# Shaping a nanobody against a translation elongation factor-like protein

The surface this nanobody covers is built mostly from beta strands, with leucines and tyrosines lying among several glutamates. It belongs to a translation elongation factor-like protein from a Chloroflexota bacterium, and the sequence may represent just one domain. Every structure and effect described here comes from a computer prediction, with nothing measured in the lab.

Target sequence: MEEELQYVGVVTRFFTRISVAVVMLEDELYLDDWVLIYGPQTNVEQQVTSIQVNHQAIDKGEPGEEIAIKVDELVREGDEVYLILAEA

Starting nanobody: DVQLQASGGGSVQAGGSLRLSCVASQNISSFPLLGWYRQVPGSQRERVALIIRSRIFYAGSVEGRFTISRDNAKNSIYLQMNNLKPEDSAVYYCRAEQSPDYWGQGTQVTVSS

Folding the sequences together gives this model.
Amino acid sequence: MEEELQYVGVVTRFFTRISVAVVMLEDELYLDDWVLIYGPQTNVEQQVTSIQVNHQAIDKGEPGEEIAIKVDELVREGDEVYLILAEA
Amino acid sequence: DVQLQASGGGSVQAGGSLRLSCVASQNISSFPLLGWYRQVPGSQRERVALIIRSRIFYAGSVEGRFTISRDNAKNSIYLQMNNLKPEDSAVYYCRAEQSPDYWGQGTQVTVSS
Repeated sequence: MEEELQYVGVVTRFFTRISVAVVMLEDELYLDDWVLIYGPQTNVEQQVTSIQVNHQAIDKGEPGEEIAIKVDELVREGDEVYLILAEA
Repeated sequence: DVQLQASGGGSVQAGGSLRLSCVASQNISSFPLLGWYRQVPGSQRERVALIIRSRIFYAGSVEGRFTISRDNAKNSIYLQMNNLKPEDSAVYYCRAEQSPDYWGQGTQVTVSS
């Protein structure tokens, strides 16, 4: 009984001072989704509590958009972002 | 230093099945990422099926048709590929990652219509 992952994008930039990651999306991401941010030095599991585009809070990121999300821990450019899907 | 040996590729008709195997020269059961990628000439390697810690990723194009598994006693990772389509044709590479990455040499899968 393993949870499934869906690839949604890649971290393109991290702003340390405000703990914000910019993610280039290849698939949809919604507020309150759970994500795994994974890379060679990164293993962060968190709920998406903030999504911004152009300094405006939004509920959903779309494929092809660069979005800003608040992250709980340090992430790095090139880290992959996966949606954690609950098994029904 | 880990050596990965991929096998099980071949030619099949559309709708057929193949099972890929990847045997490691040492224990890889604790590695954070194990799985399969594929590549067609001229394209980047793409994710097919991955085990990342305790979670499984499948590419949308293979979900429901492919199953990743492993046998820790044999230091092996498998990819069962069912209902194969011509667009699944590629060289399939296994990966085991624990900094550094280890990659198999690849095994060719060719699906004819």

Residues are numbered sequentially along each chain, without an antibody numbering scheme. At the start, the binder's CDR2 loop does much of the work. Its Ile52 and Phe57 rest on target Leu5, Tyr82 and their neighbors, Arg55 forms salt bridges with target Glu3 and Glu45, and the Ile56 backbone hydrogen-bonds to the backbone of target Glu3 and Leu5. Binder Pro32, Leu33 and Glu97 meet target Tyr38, while framework Arg47 pairs with target Glu80.

Substitutions are always in the binder, and each variant is compared with the parent, the best design so far.

1. Leu50Met/Ser99Tyr is predicted to bind much worse. In the parent, Leu50 in CDR2 only grazes target Tyr82, and Ser99 in CDR3 grazes target Pro40. The variant cannot be placed reliably on the target, so neither substitution can be singled out.

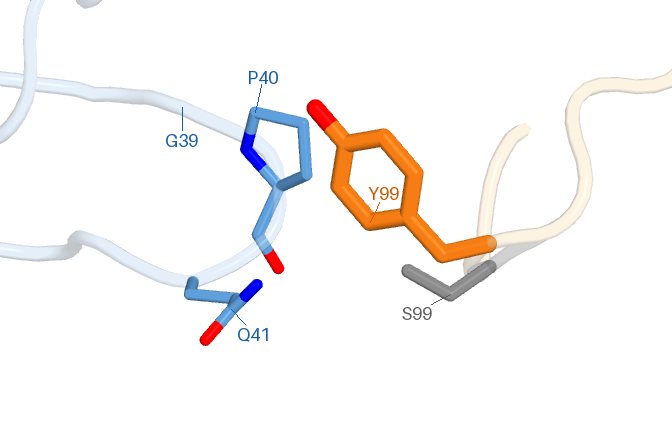
Ser99Tyr near target Gly39, Pro40 and Gln41, overlaid on the parent's pose, with the old side chain gray, the new one orange and target residues blue. Here and below, any dashes link polar atoms that lie close in one sampled model; the text counts only contacts that most of the models share.

2. Phe57Tyr leaves predicted binding essentially unchanged. Either ring lies against target Leu5, Gln6, Tyr7 and Tyr82, and the added hydroxyl finds no new partner. The parent stays.

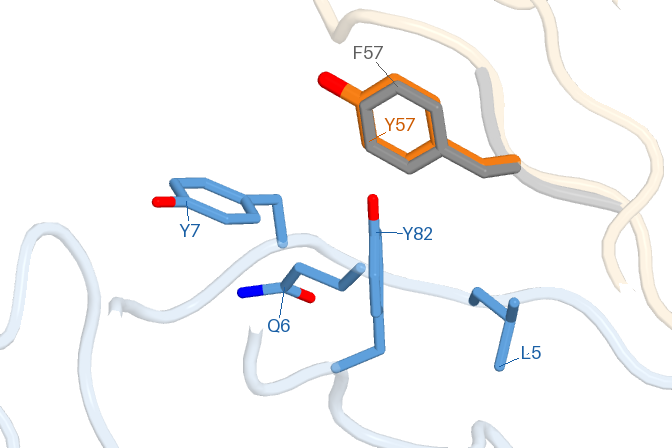
Phe57Tyr beside target Leu5, Gln6, Tyr7 and Tyr82.

3. With Ile56Thr/Tyr58Trp, the modelled interaction gets weaker. The parent's Ile56 touches target Glu2 besides making its backbone bonds, and Tyr58 just brushes target Leu5. No dependable binding position emerges for the variant, leaving the cause open.

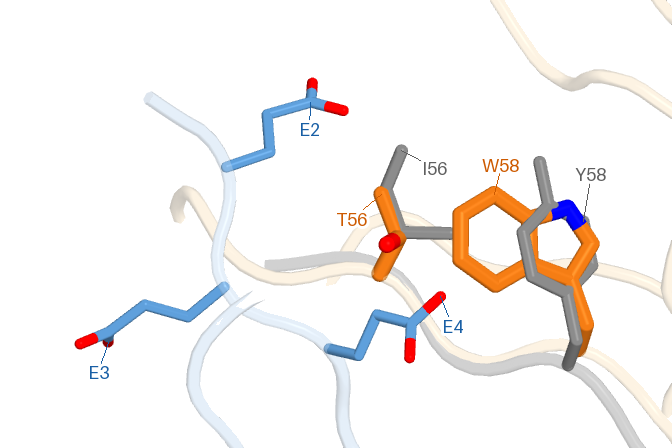
Ile56Thr/Tyr58Trp with target Glu2, Glu3 and Glu4.

4. Ser54Arg/Arg55Phe/Phe57Tyr is predicted to boost binding greatly and becomes the parent. Ser54 hardly reached the target, but Arg54 takes over the salt bridges to Glu3 and Glu45. Phe55 keeps the old arginine's packing against target Glu3, Leu5 and Ile84 and extends it to Leu36 and Glu45. Since Tyr57 made little difference alone, the gain probably comes from the other two, which preserve the charge pairing while setting a ring on nonpolar surface.

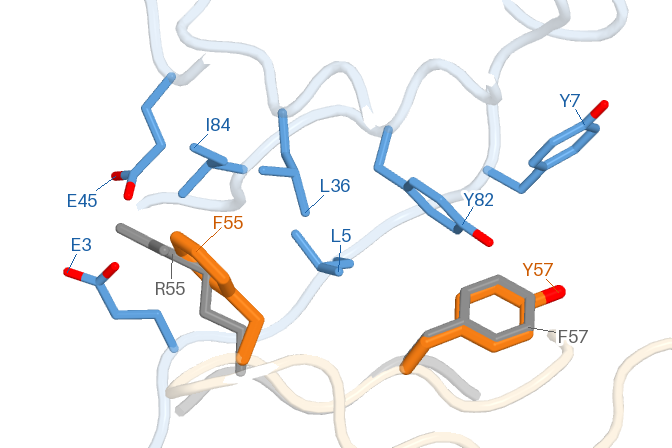
Arg55Phe and Phe57Tyr among target Glu3, Leu5, Tyr7, Leu36, Glu45, Tyr82 and Ile84.

5. Ser99Arg is predicted to destabilize the complex severely. Like serine in this parent, arginine hydrogen-bonds to the backbone of target Pro40. It also reaches target Gln41, while binder Tyr57 loses touch with target Gln6. These small shifts hardly explain the drop, though a long side chain may fit poorly here.

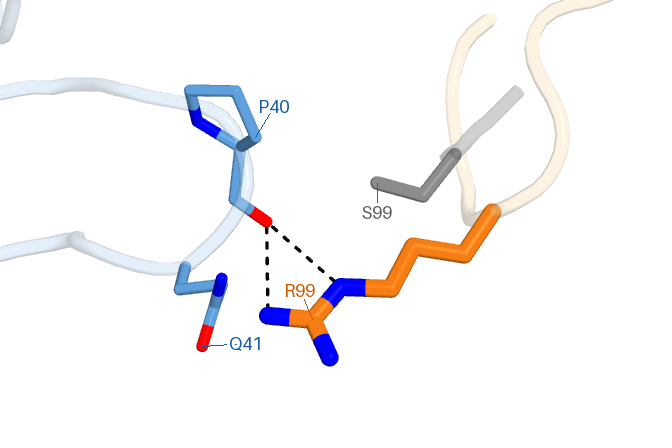
Ser99Arg next to target Pro40 and Gln41.

6. After Glu97Asp in CDR3, predicted binding is about the same. The shorter acid still hydrogen-bonds to target Tyr38, and binder Ser99 settles against target Pro40. Either carboxylate appears to serve, and Glu97 is retained.

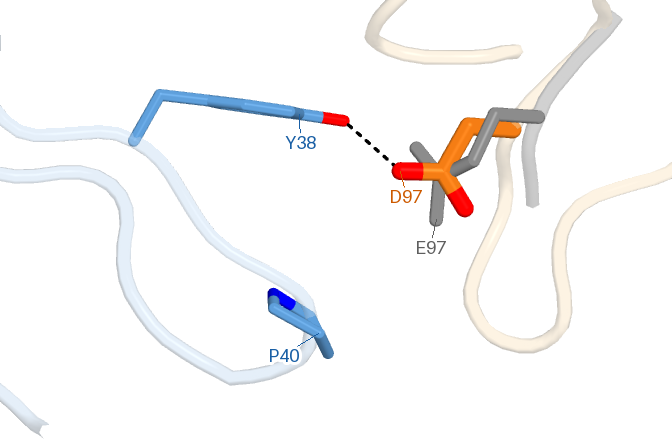
Glu97Asp with target Tyr38 and Pro40.

7. Ile52Leu/Ser99Tyr is predicted to bind worse. Leu52 meets the same target residues as isoleucine: Leu5, Tyr38 and Tyr82. Tyr99 keeps the bond to the target's Pro40 backbone and also leans on that proline. The contacts reveal no clear fault; altered branching at 52 or bulk at 99 could be responsible.

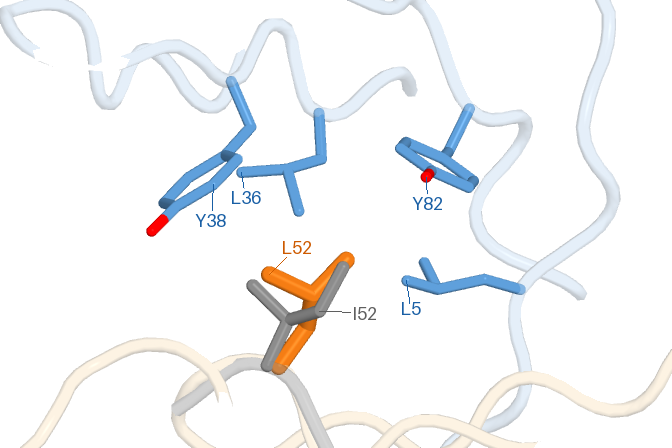
Ile52Leu against target Leu5, Leu36, Tyr38 and Tyr82.

8. The modelled interaction gets far weaker with Leu33Arg/Leu50Phe. Arg33 in CDR1 stays on target Tyr38 and gains a salt bridge to Glu80, while Phe50 makes fuller contact with target Tyr82. However, binder Ile52, Arg53 and Tyr57 lose their contacts with target Tyr82, Asn43 and Gln6, respectively. The larger side chains may be displacing CDR2, at a cost their new contacts cannot repay.

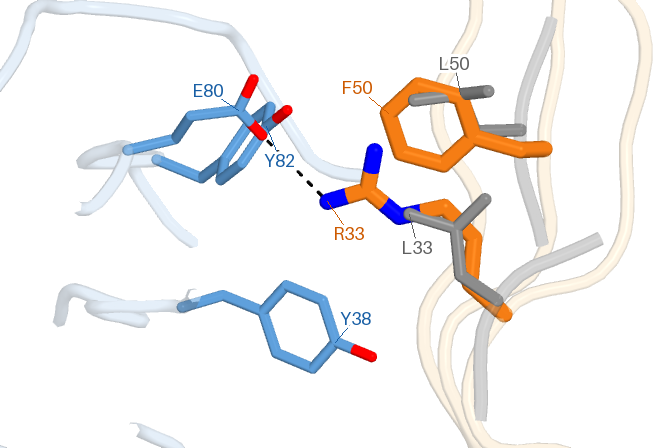
Leu33Arg/Leu50Phe near target Tyr38, Glu80 and Tyr82.

9. Ser99Gly is predicted to stabilize the complex and is carried forward. Glycine gives up the hydrogen bond to target Pro40 and only skims that residue, so added contact is not the explanation. Its small size or backbone freedom may let CDR3 sit more comfortably.

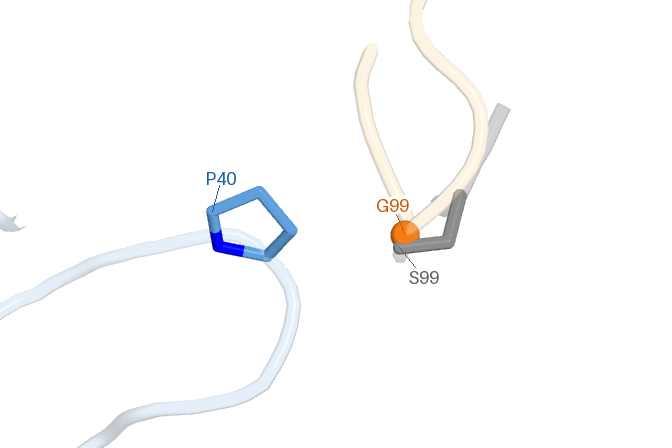
Ser99Gly beside target Pro40.

10. Predicted binding is improved by Arg53Asn/Ile56Thr, and both substitutions enter the parent. Where Arg53 simply rested against target Asn43, Asn53 hydrogen-bonds to it. Thr56 keeps the backbone bonds but sheds isoleucine's packing on target Glu2 and Glu4, and binder Phe55 and Tyr57 let go of target Leu36 and Gln6, respectively. The new bond may help, as may a more polar residue beside the acidic N-terminus, but their effects cannot be separated.

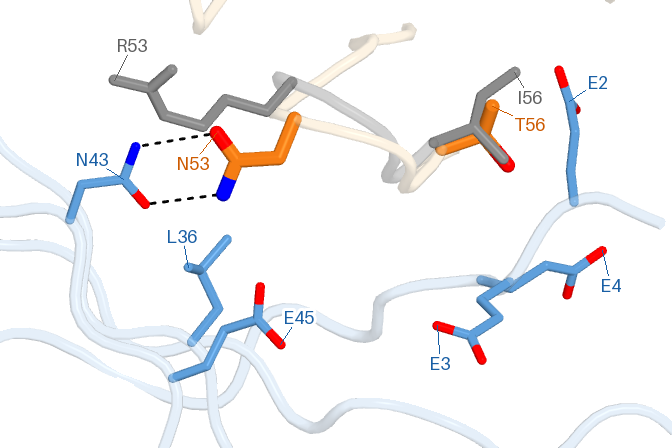
Arg53Asn/Ile56Thr with target Glu2, Glu3, Glu4, Leu36, Asn43 and Glu45.

11. Asn53Ser/Phe55Leu/Gly99Ser is predicted to diminish binding sharply. It shortens the partner of target Asn43, removes the ring lying on target Leu5 and Ile84, and reverses the helpful glycine substitution. All three could contribute, but the variant's placement is too uncertain to show which contacts survive.

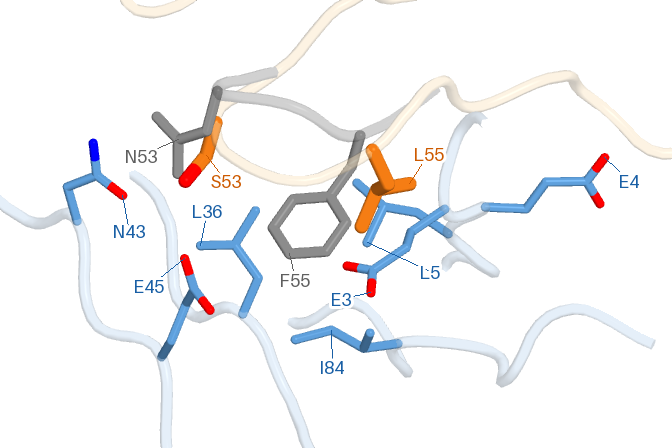
Asn53Ser and Phe55Leu overlaid on the parent's pose, with target Glu3, Glu4, Leu5, Leu36, Asn43, Glu45 and Ile84.

12. Tyr57Val makes no appreciable difference to predicted binding. Valine still reaches target Leu5 and Tyr82 but not Tyr7, and binder Arg47 picks up contact with Tyr82. A ring seems optional here, although the parent keeps Tyr57.

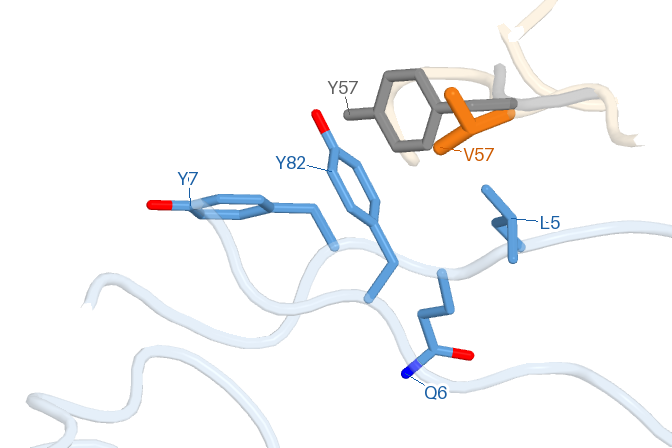
Tyr57Val beside target Leu5, Gln6, Tyr7 and Tyr82.

13. With Leu50Asn, predicted binding is reduced. Leucine's light touch on target Tyr82 gives way to no consistent contact, and binder Arg47 and Tyr57 both come off target Tyr7. Leu50 may matter mainly as a nonpolar support that positions its neighbors.

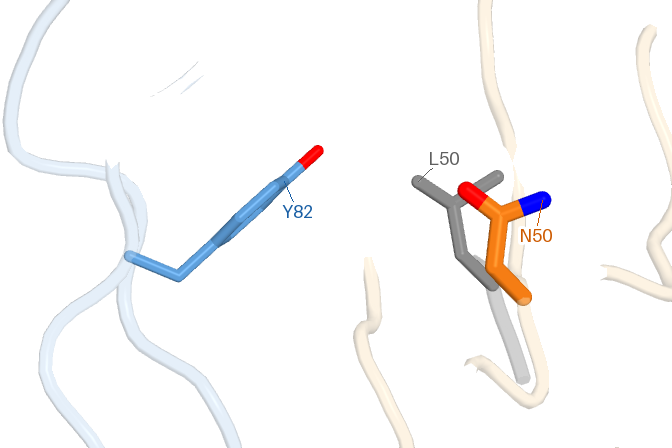
Leu50Asn near target Tyr82.

14. Ile52Trp is predicted to destabilize the complex drastically. Isoleucine nestles among target Leu5, Leu36, Tyr38 and Tyr82, whereas the tryptophan variant finds no convincing docked arrangement. The indole is probably too large for this central spot.

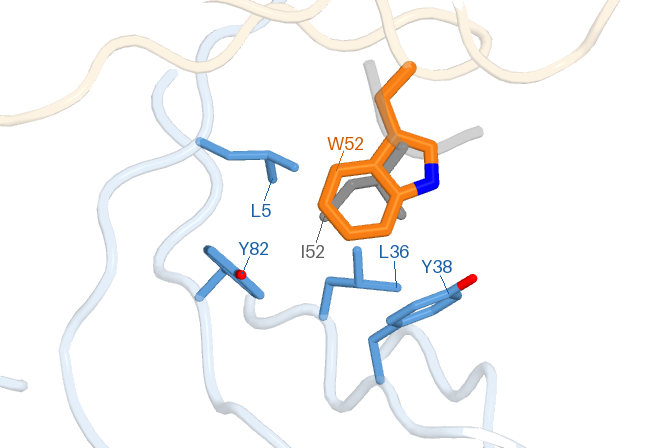
Ile52Trp amid target Leu5, Leu36, Tyr38 and Tyr82.

15. For Leu33Trp/Asn53Glu/Tyr57Gln, predicted binding is greatly reduced. Trp33 still touches target Tyr38, Glu53 still bonds to target Asn43, and Gln57 keeps target Leu5 and Tyr82 while losing Tyr7. Binder Phe55 regains target Leu36, but Pro32 and Glu97 both lose target Tyr38, and Arg47 loses Tyr7. Tryptophan may crowd its neighbors away from Tyr38, and another negative charge may suit this acidic surface poorly.

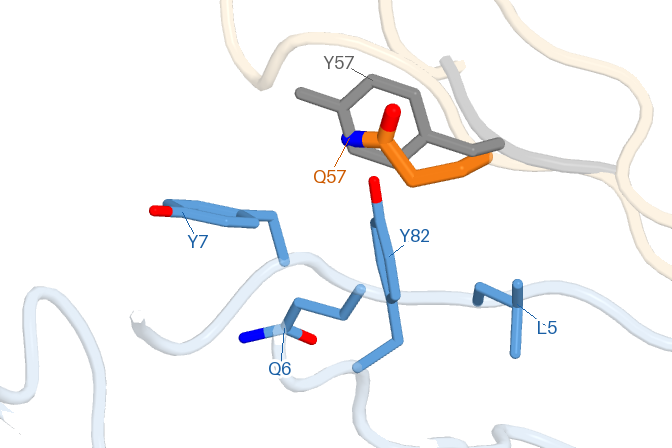
Tyr57Gln beside target Leu5, Gln6, Tyr7 and Tyr82.

16. Arg54Asn/Phe55Ile/Gly99Val is predicted to bind far worse. Asn54 loses both salt bridges and has no lasting target contact. Ile55 trades target Glu45 for Glu4, and Val99, like glycine, only skims target Pro40. Binder Asn53 gains a hydrogen bond to target Glu45, but Thr56 loses its backbone bond to target Glu3. The missing charge pairs are a plausible cause, though not an isolated one.

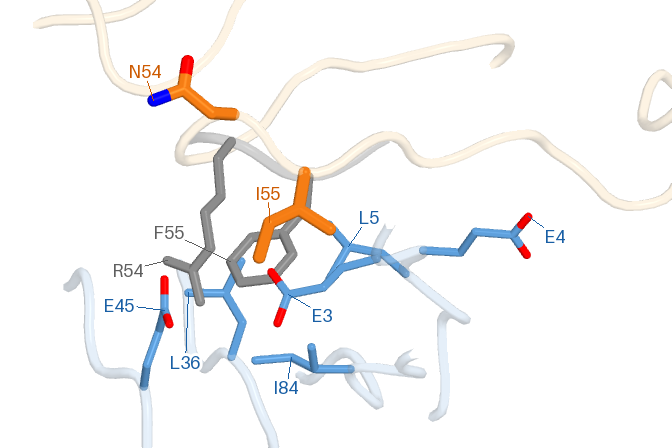
Arg54Asn and Phe55Ile with target Glu3, Glu4, Leu5, Leu36, Glu45 and Ile84.

17. Under Ile52Phe/Asn53His, the modelled interaction gets much weaker. Rings replace both the central isoleucine and the partner of target Asn43, and no trustworthy complex results. Crowding at 52 would agree with the tryptophan result, but histidine may share the responsibility.

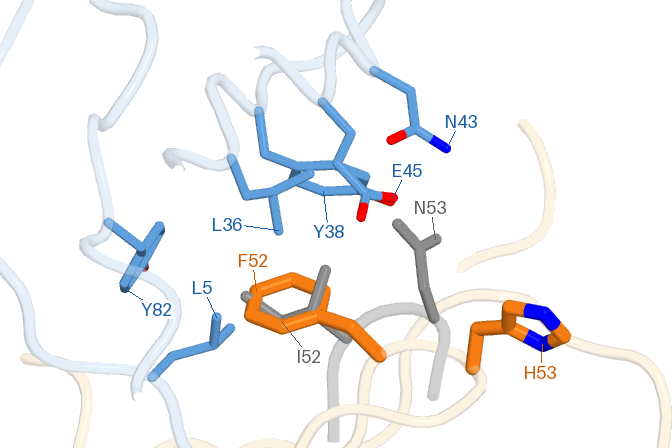
Ile52Phe/Asn53His with target Leu5, Leu36, Tyr38, Asn43, Glu45 and Tyr82.

The best design overall is variant 10, carrying Arg53Asn/Ser54Arg/Arg55Phe/Ile56Thr/Phe57Tyr/Ser99Gly. It is predicted to bind far better than the starting nanobody, and its interface is modelled with confidence.

Final nanobody: DVQLQASGGGSVQAGGSLRLSCVASQNISSFPLLGWYRQVPGSQRERVALIINRFTYYAGSVEGRFTISRDNAKNSIYLQMNNLKPEDSAVYYCRAEQGPDYWGQGTQVTVSS

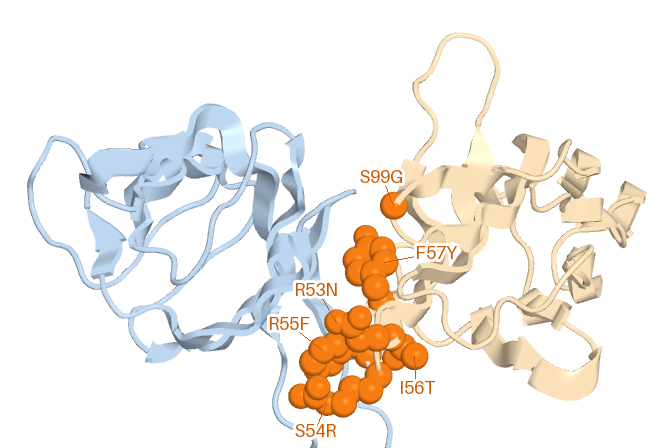
The final complex, with the target pale blue, the binder pale orange and side chains that differ from the start shown as orange spheres.

For this target, the predictions favor a CDR2 that covers the nonpolar patch and pairs with the polar residues around it. Binder Ile52 supplies a compact hydrophobic side chain amid target Leu5, Leu36, Tyr38 and Tyr82, and Phe55 lays a ring over target Leu5 and Ile84. Beside them, Arg54 offers positive charge to target Glu3 and Glu45, Asn53 offers a neutral hydrogen bond to target Asn43, and the backbone at 56 pairs with the target's N-terminal stretch. Position 57 accepts phenylalanine, tyrosine or valine.

Beyond that core, the predictions favor keeping leucine at binder positions 33 and 50, either acid at 97 facing target Tyr38, and glycine at 99. Binder Arg47 holds its salt bridge to target Glu80, though it is never varied. The changes to avoid are a large ring at 52, a polar residue at 50, a long side chain at 99 and, less certainly, extra bulk at 33 or loss of the Arg54/Phe55 pair.